# Nanobody mutants against a Hyphomicrobiales recombinase domain-containing protein

Target, a recombinase domain-containing protein from Hyphomicrobiales: MIEPRLLHQAASRKVSSERLVTLVAGIKRANPDLTLAQIGAQLEAMYERTPRGGARWAPSSVKSLLDRAEKLRLLDAETL

Starting nanobody, numbered sequentially along the chain: EVQLVESGGGVVQPGGSLRLSCVASRITKISDVMAWYRQTPGNQRDWLATIAGRGPTTYADSVKGRFTVSRDNAKNTVYLQMNSLRPEDTALYYCRDAIRNYWGQGTLVTVSS

In silico complex, binder last:
């Protein structure tokens, strides 16, 4: 049986992760030439926390979010 | 439906200045990530500047030091202050809500003697 506190924590991380995927996708679309490290630096400058709550954004954490954004088709060029 | 309306374009002499505005419609707030682009005929839109809700702004090298982006969240408005304008800055200027992936219609800037 899962404790209500653990269920709340899991749901809170899922919502934060979905928001972060959207945010990272927006940053990449706004400037497609950014590297993973540059995106991480921008997230840090915006005071965004990682899904685990850390303040530092490793390139691998950014890549994970971008891979998810790509699977969700959030990185495609907008049709005019 | 989100609408972004750019304004402030016009004709200016080289070395002059213009301030562009981008106002989001009443049905949305401007997003955490807003950007400015410009486009000349036959070319893709070129990124110029990106502004986040918090944190530093970023600029393309071609405009760094001459253009300044700012935002006024209470007015749902993003601004592009363009100084030291050159003929090669002549273009249609667009703002973009990068989170919701919306574009405005653009405002024309012409820099000519």

Binding was never measured; all structures and outcomes here were computed predictions.

## CDR2 beside target M46 and Y47

The first mutant combined G53Y and R54P in CDR2 and scored far above the starting design. Binder R54 had rested against target Y47, whereas the proline lay against both M46 and Y47. The new Y53 only grazed target M46, where the glycine had made no consistent contact.

Elsewhere, binder R96 gained a salt bridge to target D76, and binder D32 no longer sat near the like charge of target E48. Framework Y37 lost its hydrogen bond to the target R29 backbone, and framework R45 lost its contact with target L80. A compact, rigid proline may have suited the nonpolar methionine and tyrosine, but neither mutation was tested alone. Both were carried forward as the baseline.

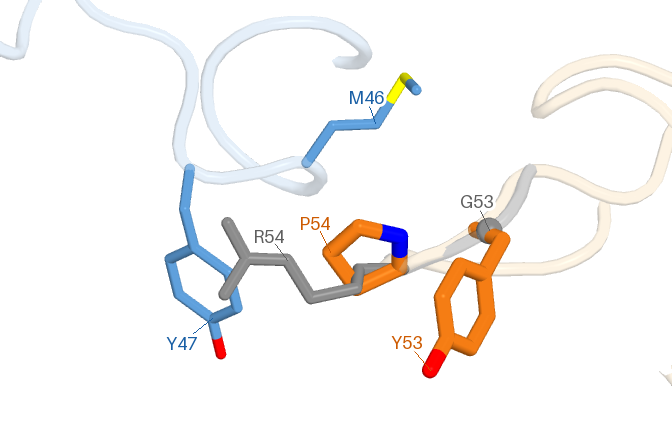
G53Y and R54P beside target M46 and Y47, with old side chains in gray, new ones in orange and target residues in blue. Only one of the repeated predictions is pictured each time, with dashes for its possible hydrogen bonds; the discussion ignores those that don't recur across predictions.

## CDR3 along target T22 to R29

N101W, in CDR3, scored far below the baseline. The asparagine had lain against target R29, and with tryptophan there the nanobody could not be placed reliably. The large indole may not have fitted a site occupied by a small amide, although no dependable new contacts were available to confirm this.

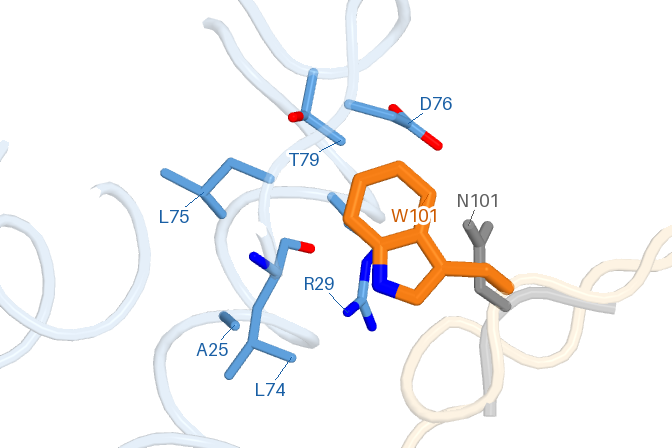
N101W laid onto the baseline pose, among target A25, R29, L74, L75, D76 and T79.

The nearby mutation I99T also scored far below the baseline. Binder position 99 kept its backbone hydrogen bond to target R29, but its packing partner changed from target L23 to T22. Threonine is branched like isoleucine, yet shorter and more polar, so the loss of hydrophobic contact with the leucine was a plausible cause.

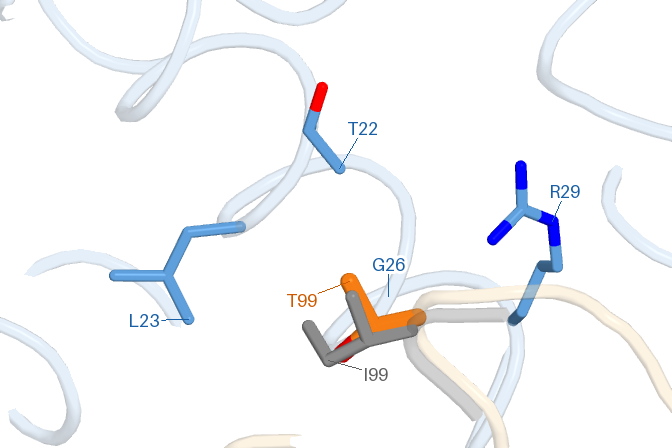
I99T with target T22, L23, G26 and R29.

## CDR2 along target Q42 to Y47, and CDR3 positions 100 and 101

With G55N in CDR2, the design scored above the baseline. The glycine had only brushed target A45, while the asparagine made light contact with Q42, A45, M46 and Y47. A modest polar side chain may have helped by covering more of this helix end, though none of the contacts was close. N55 joined Y53 and P54 in the baseline.

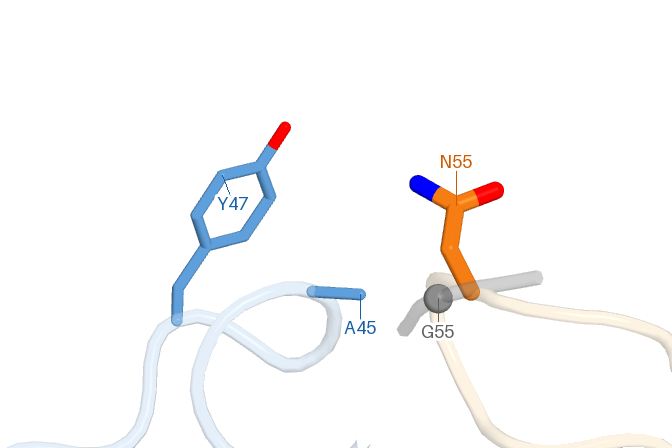
G55N next to target A45 and Y47.

Pairing T50D in CDR2 with R100K in CDR3 gave a mutant that scored far below the baseline. Binder T50 had lightly touched target A30 and Q42, and binder R100 had had no regular partner. The mutant's position on the target was uncertain. A carboxylate at the edge of the interface could have been costly to shield from water, but its effect could not be separated from that of the lysine.

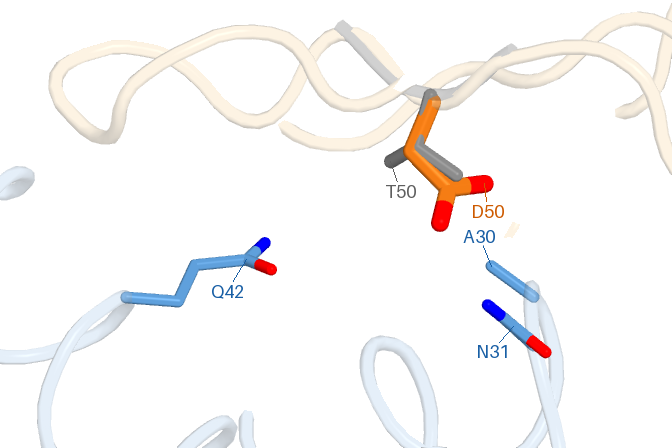
T50D overlaid on the baseline pose, with target A30, N31 and Q42.

N101Q scored far below the baseline as well. Glutamine preserved the amide that had rested on target R29 and added only one methylene, yet no well-defined complex was predicted. Taken with the tryptophan result, this suggested that binder position 101 had little tolerance for a longer side chain.

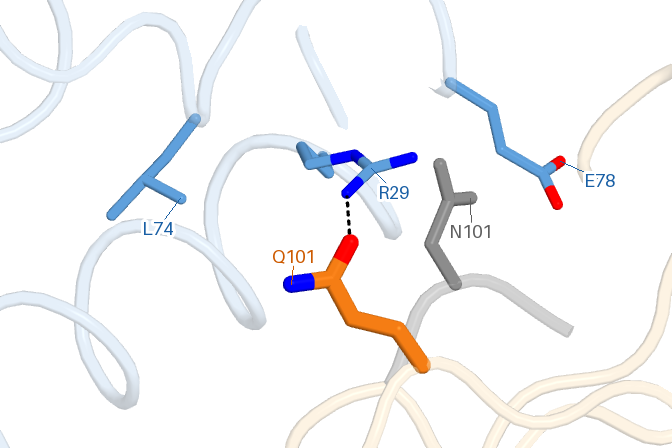
N101Q near target R29, L74 and E78.

Back in CDR2, N55V scored far below the baseline. The asparagine's light contacts with target Q42, A45, M46 and Y47 gave way to an unreliable placement. Glycine and asparagine both readily adopt turn conformations that β-branched valine resists, so loop geometry was one explanation consistent with all three residues.

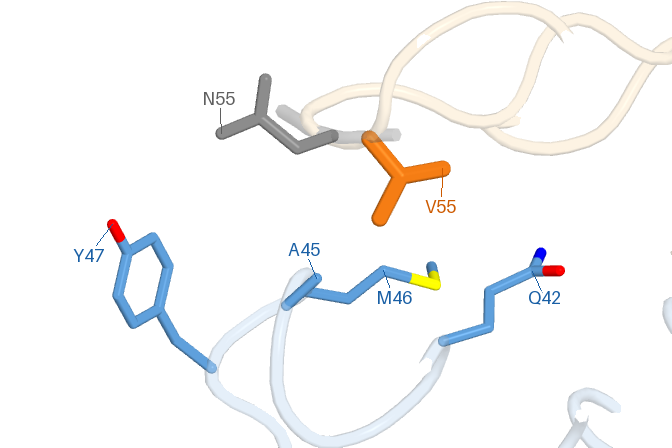
N55V facing target Q42, A45, M46 and Y47.

## CDR1 and CDR2 around target M46

A mutant carrying D32F in CDR1 and Y53W in CDR2 scored far below the baseline. Both original binder residues had just reached target M46, and with two larger aromatic side chains the nanobody had no trustworthy docking position. Aromatic rings often pack well against methionine, but no such benefit appeared, and this mutant did not show which mutation was responsible.

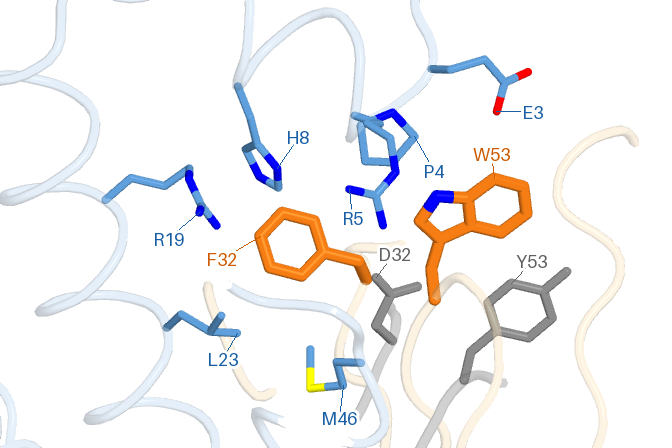
D32F and Y53W with target E3, P4, R5, H8, R19, L23 and M46.

On its own, D32F scored far below the baseline too. The aspartate's glancing contact with target M46 disappeared, and the phenylalanine found no lasting partner. D32F was therefore enough to cause a large drop, leaving the effect of Y53W unknown. So faint a lost contact did not explain the size of the change.

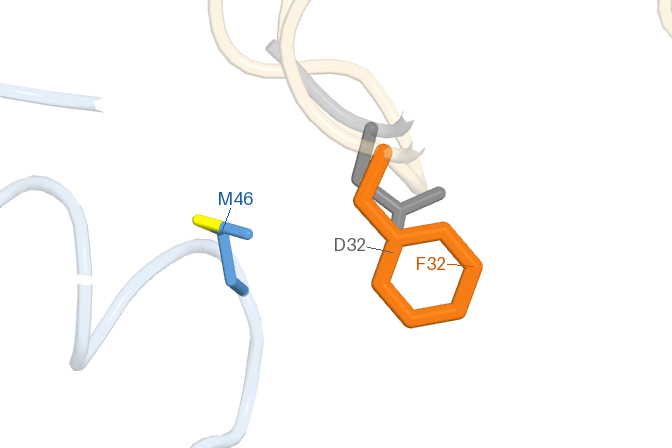
D32F beside target M46.

## CDR3 around target R29

R100P scored below the baseline. Neither arginine nor proline at this binder position made persistent contact with the target, so the contacts offered no explanation. Proline removes a backbone NH and restricts the chain, which may have disturbed the loop between binder I99 and N101, both of which did touch the target.

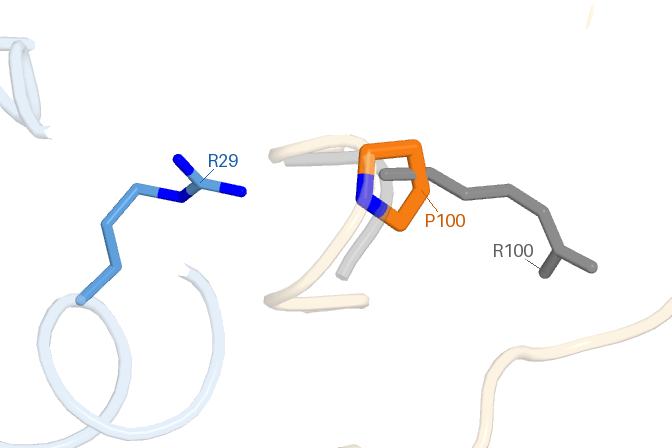
R100P with target R29.

The N101D mutant scored far below the baseline. Aspartate is almost the same size as asparagine and might have been expected to pair with target R29, against which N101 had packed. Instead, the prediction gave no reliable arrangement of the two proteins. Size alone could not account for all three replacements here, and the site appeared to need a side chain that was both short and neutral.

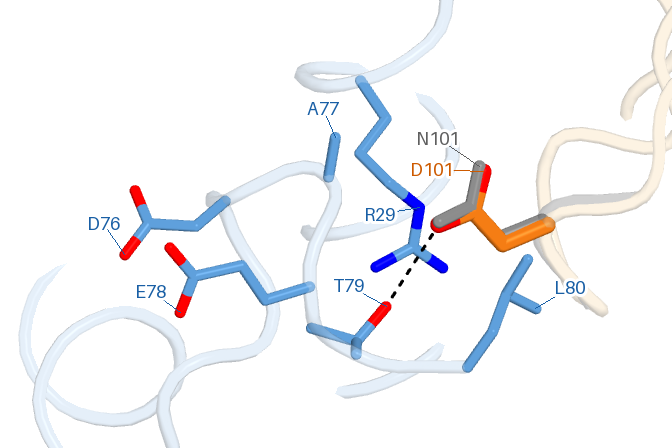
N101D among target R29, D76, A77, E78, T79 and L80.

R96K kept the positive charge and scored far below the baseline. Binder R96 had packed against target R29 and hydrogen-bonded to its backbone, despite their like charges. The lysine merely skimmed target R29 and T79. Arginine's flat guanidinium group can stack and donate hydrogen bonds in several directions, which probably mattered more here than its charge.

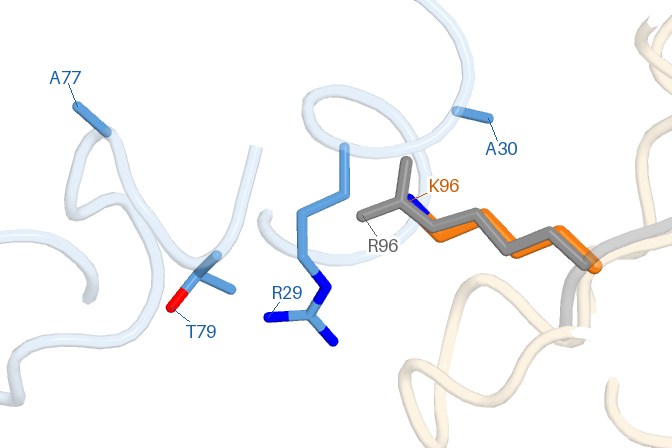
R96K with target R29, A30, A77 and T79.

## The CDR loops across the target helices

In CDR2, P54V scored far below the baseline. The proline had sat against target M46 and Y47, whereas the valine mutant could not be positioned with confidence. Valine is also small and nonpolar, so the result suggested that proline's ring shape or its restraint on the backbone mattered beyond simple hydrophobicity.

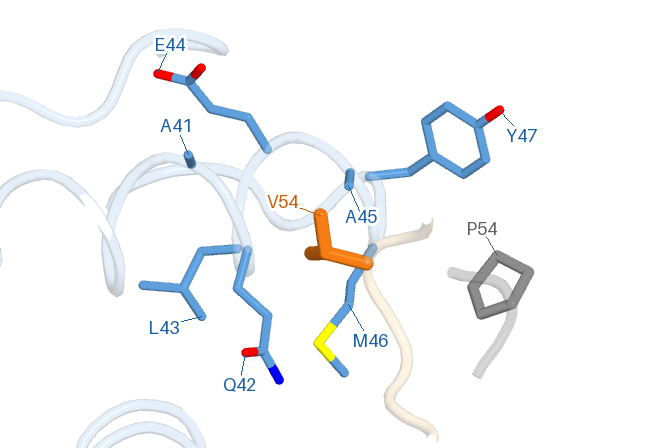
P54V superimposed on the baseline pose, beside target residues A41 through Y47.

Together, P54L in CDR2 and A98I in CDR3 scored far below the baseline. Binder P54 had covered target M46 and Y47, while binder A98 had nestled against target G26 and A30 and made a backbone hydrogen bond to R29. No dependable complex emerged for the mutant. Glycine and alanine allow a close approach to a helix, so isoleucine may have been too bulky, but losing the proline could also have been sufficient, as P54V suggested.

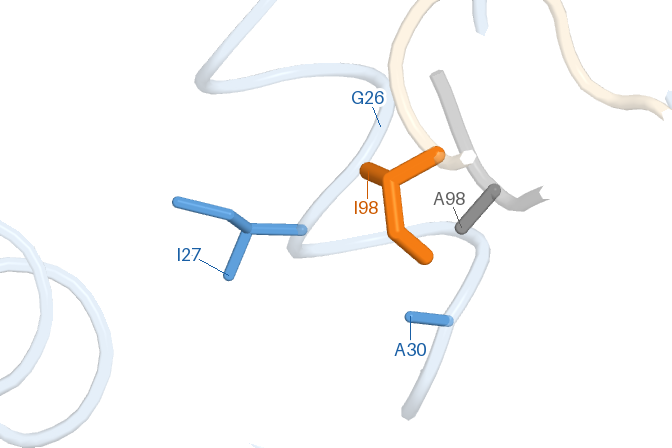
A98I opposite target G26, I27 and A30.

Combining K29F in CDR1 with the reversion Y53G in CDR2 produced a design that scored far below the baseline. Binder K29 had made no stable contact, Y53 had only grazed target M46, and the mutant's placement was uncertain. These sparse contacts did not explain the drop. Y53 may have supported the shape of CDR2, but the accompanying K29F prevented a firm conclusion.

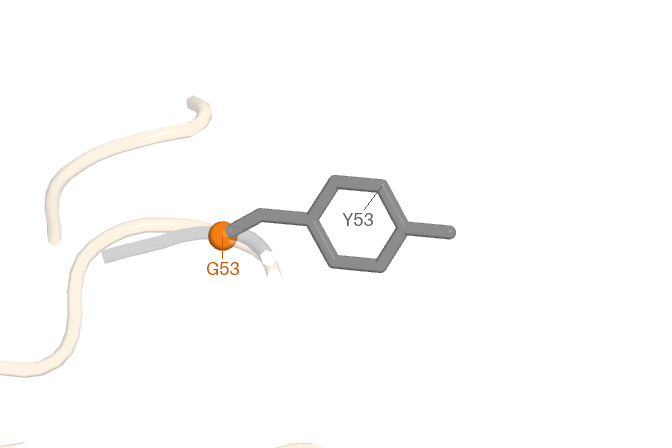
Y53G laid onto the baseline pose, with no target residue close enough to be drawn.

The CDR3 mutation R100W scored far below the baseline. Unlike the arginine, which had no consistent partner, the tryptophan packed against target T22, and the nanobody shifted on the target. The added contact may have come at the expense of the fit elsewhere. As with R100P, a position without target contacts was not necessarily free to change.

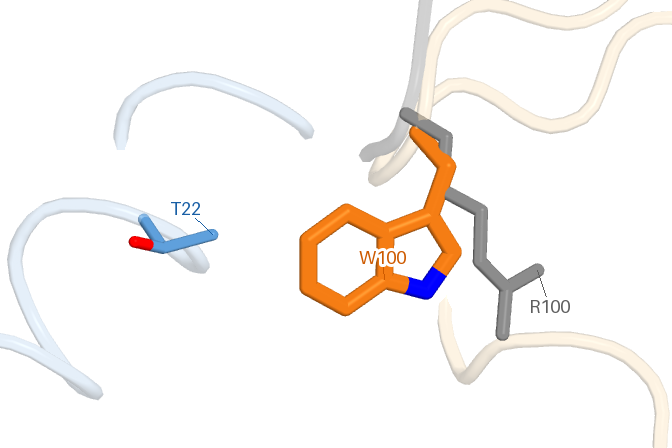
R100W beside target T22.

A52L, in CDR2, scored above the baseline. The alanine had packed against target M46 alone, and the leucine kept that contact while extending to Q42. Binder V33 also gained contact with target G26, and binder R96 gained a hydrogen bond to the target T79 backbone. The longer nonpolar side chain probably filled spare room against the helix and may have seated the other loops more closely. The mutation was kept.

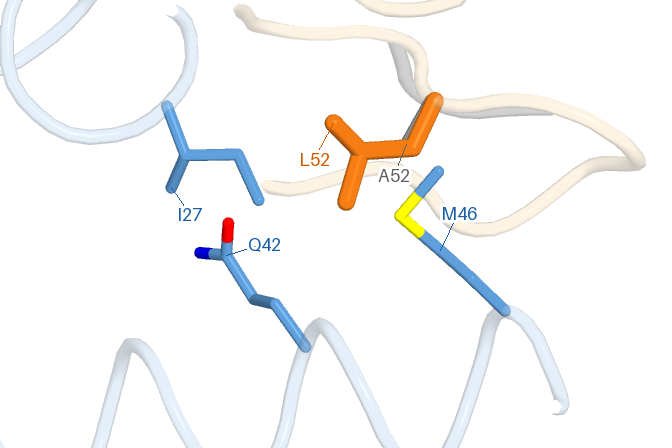
A52L with target I27, Q42 and M46.

## The whole interface

The best design carried A52L, G53Y, R54P and G55N, all in CDR2. It scored far above the starting nanobody, and its interface was predicted with confidence.

Final sequence: EVQLVESGGGVVQPGGSLRLSCVASRITKISDVMAWYRQTPGNQRDWLATILYPNPTTYADSVKGRFTVSRDNAKNTVYLQMNSLRPEDTALYYCRDAIRNYWGQGTLVTVSS

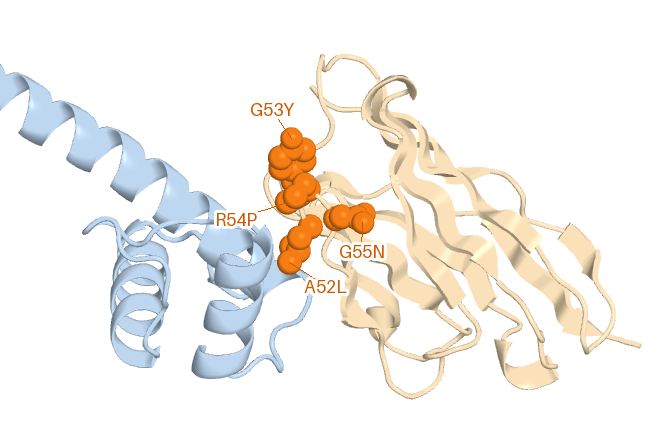
The final complex, with the target in pale blue, the binder in pale orange and side chains that differ from the start as orange spheres.

The predictions favored a binder that covered the surface around target M46 with nonpolar CDR2 side chains. Binder L52 lay against target Q42 and M46, P54 against M46, and P56 against A45 and M46. Leucine was preferred to alanine at 52, proline to valine at 54, and asparagine to both glycine and valine at 55. Y53 was retained, though its own contribution was never isolated.

Around target R29, the predictions favored the original CDR3. That meant arginine at 96 to hydrogen-bond to the target R29 and T79 backbones, hydrophobic isoleucine at 99 against T22 and L23, and a short, neutral asparagine at 101 against R29 and T79. The small A98 fitted against target G26 and A30, although it was never mutated alone. Binder V33 on target G26 and I27, framework Y37 bonded to the target A30 backbone, and framework W47 on target N31 completed the modelled interface and were not varied.

The predictions disfavored aromatic replacements at binder positions 32, 100 and 101, proline at 100, and even conservative CDR3 mutations such as R96K, N101Q and N101D. They pointed toward keeping CDR3 intact and improving the fit of CDR2 around target M46.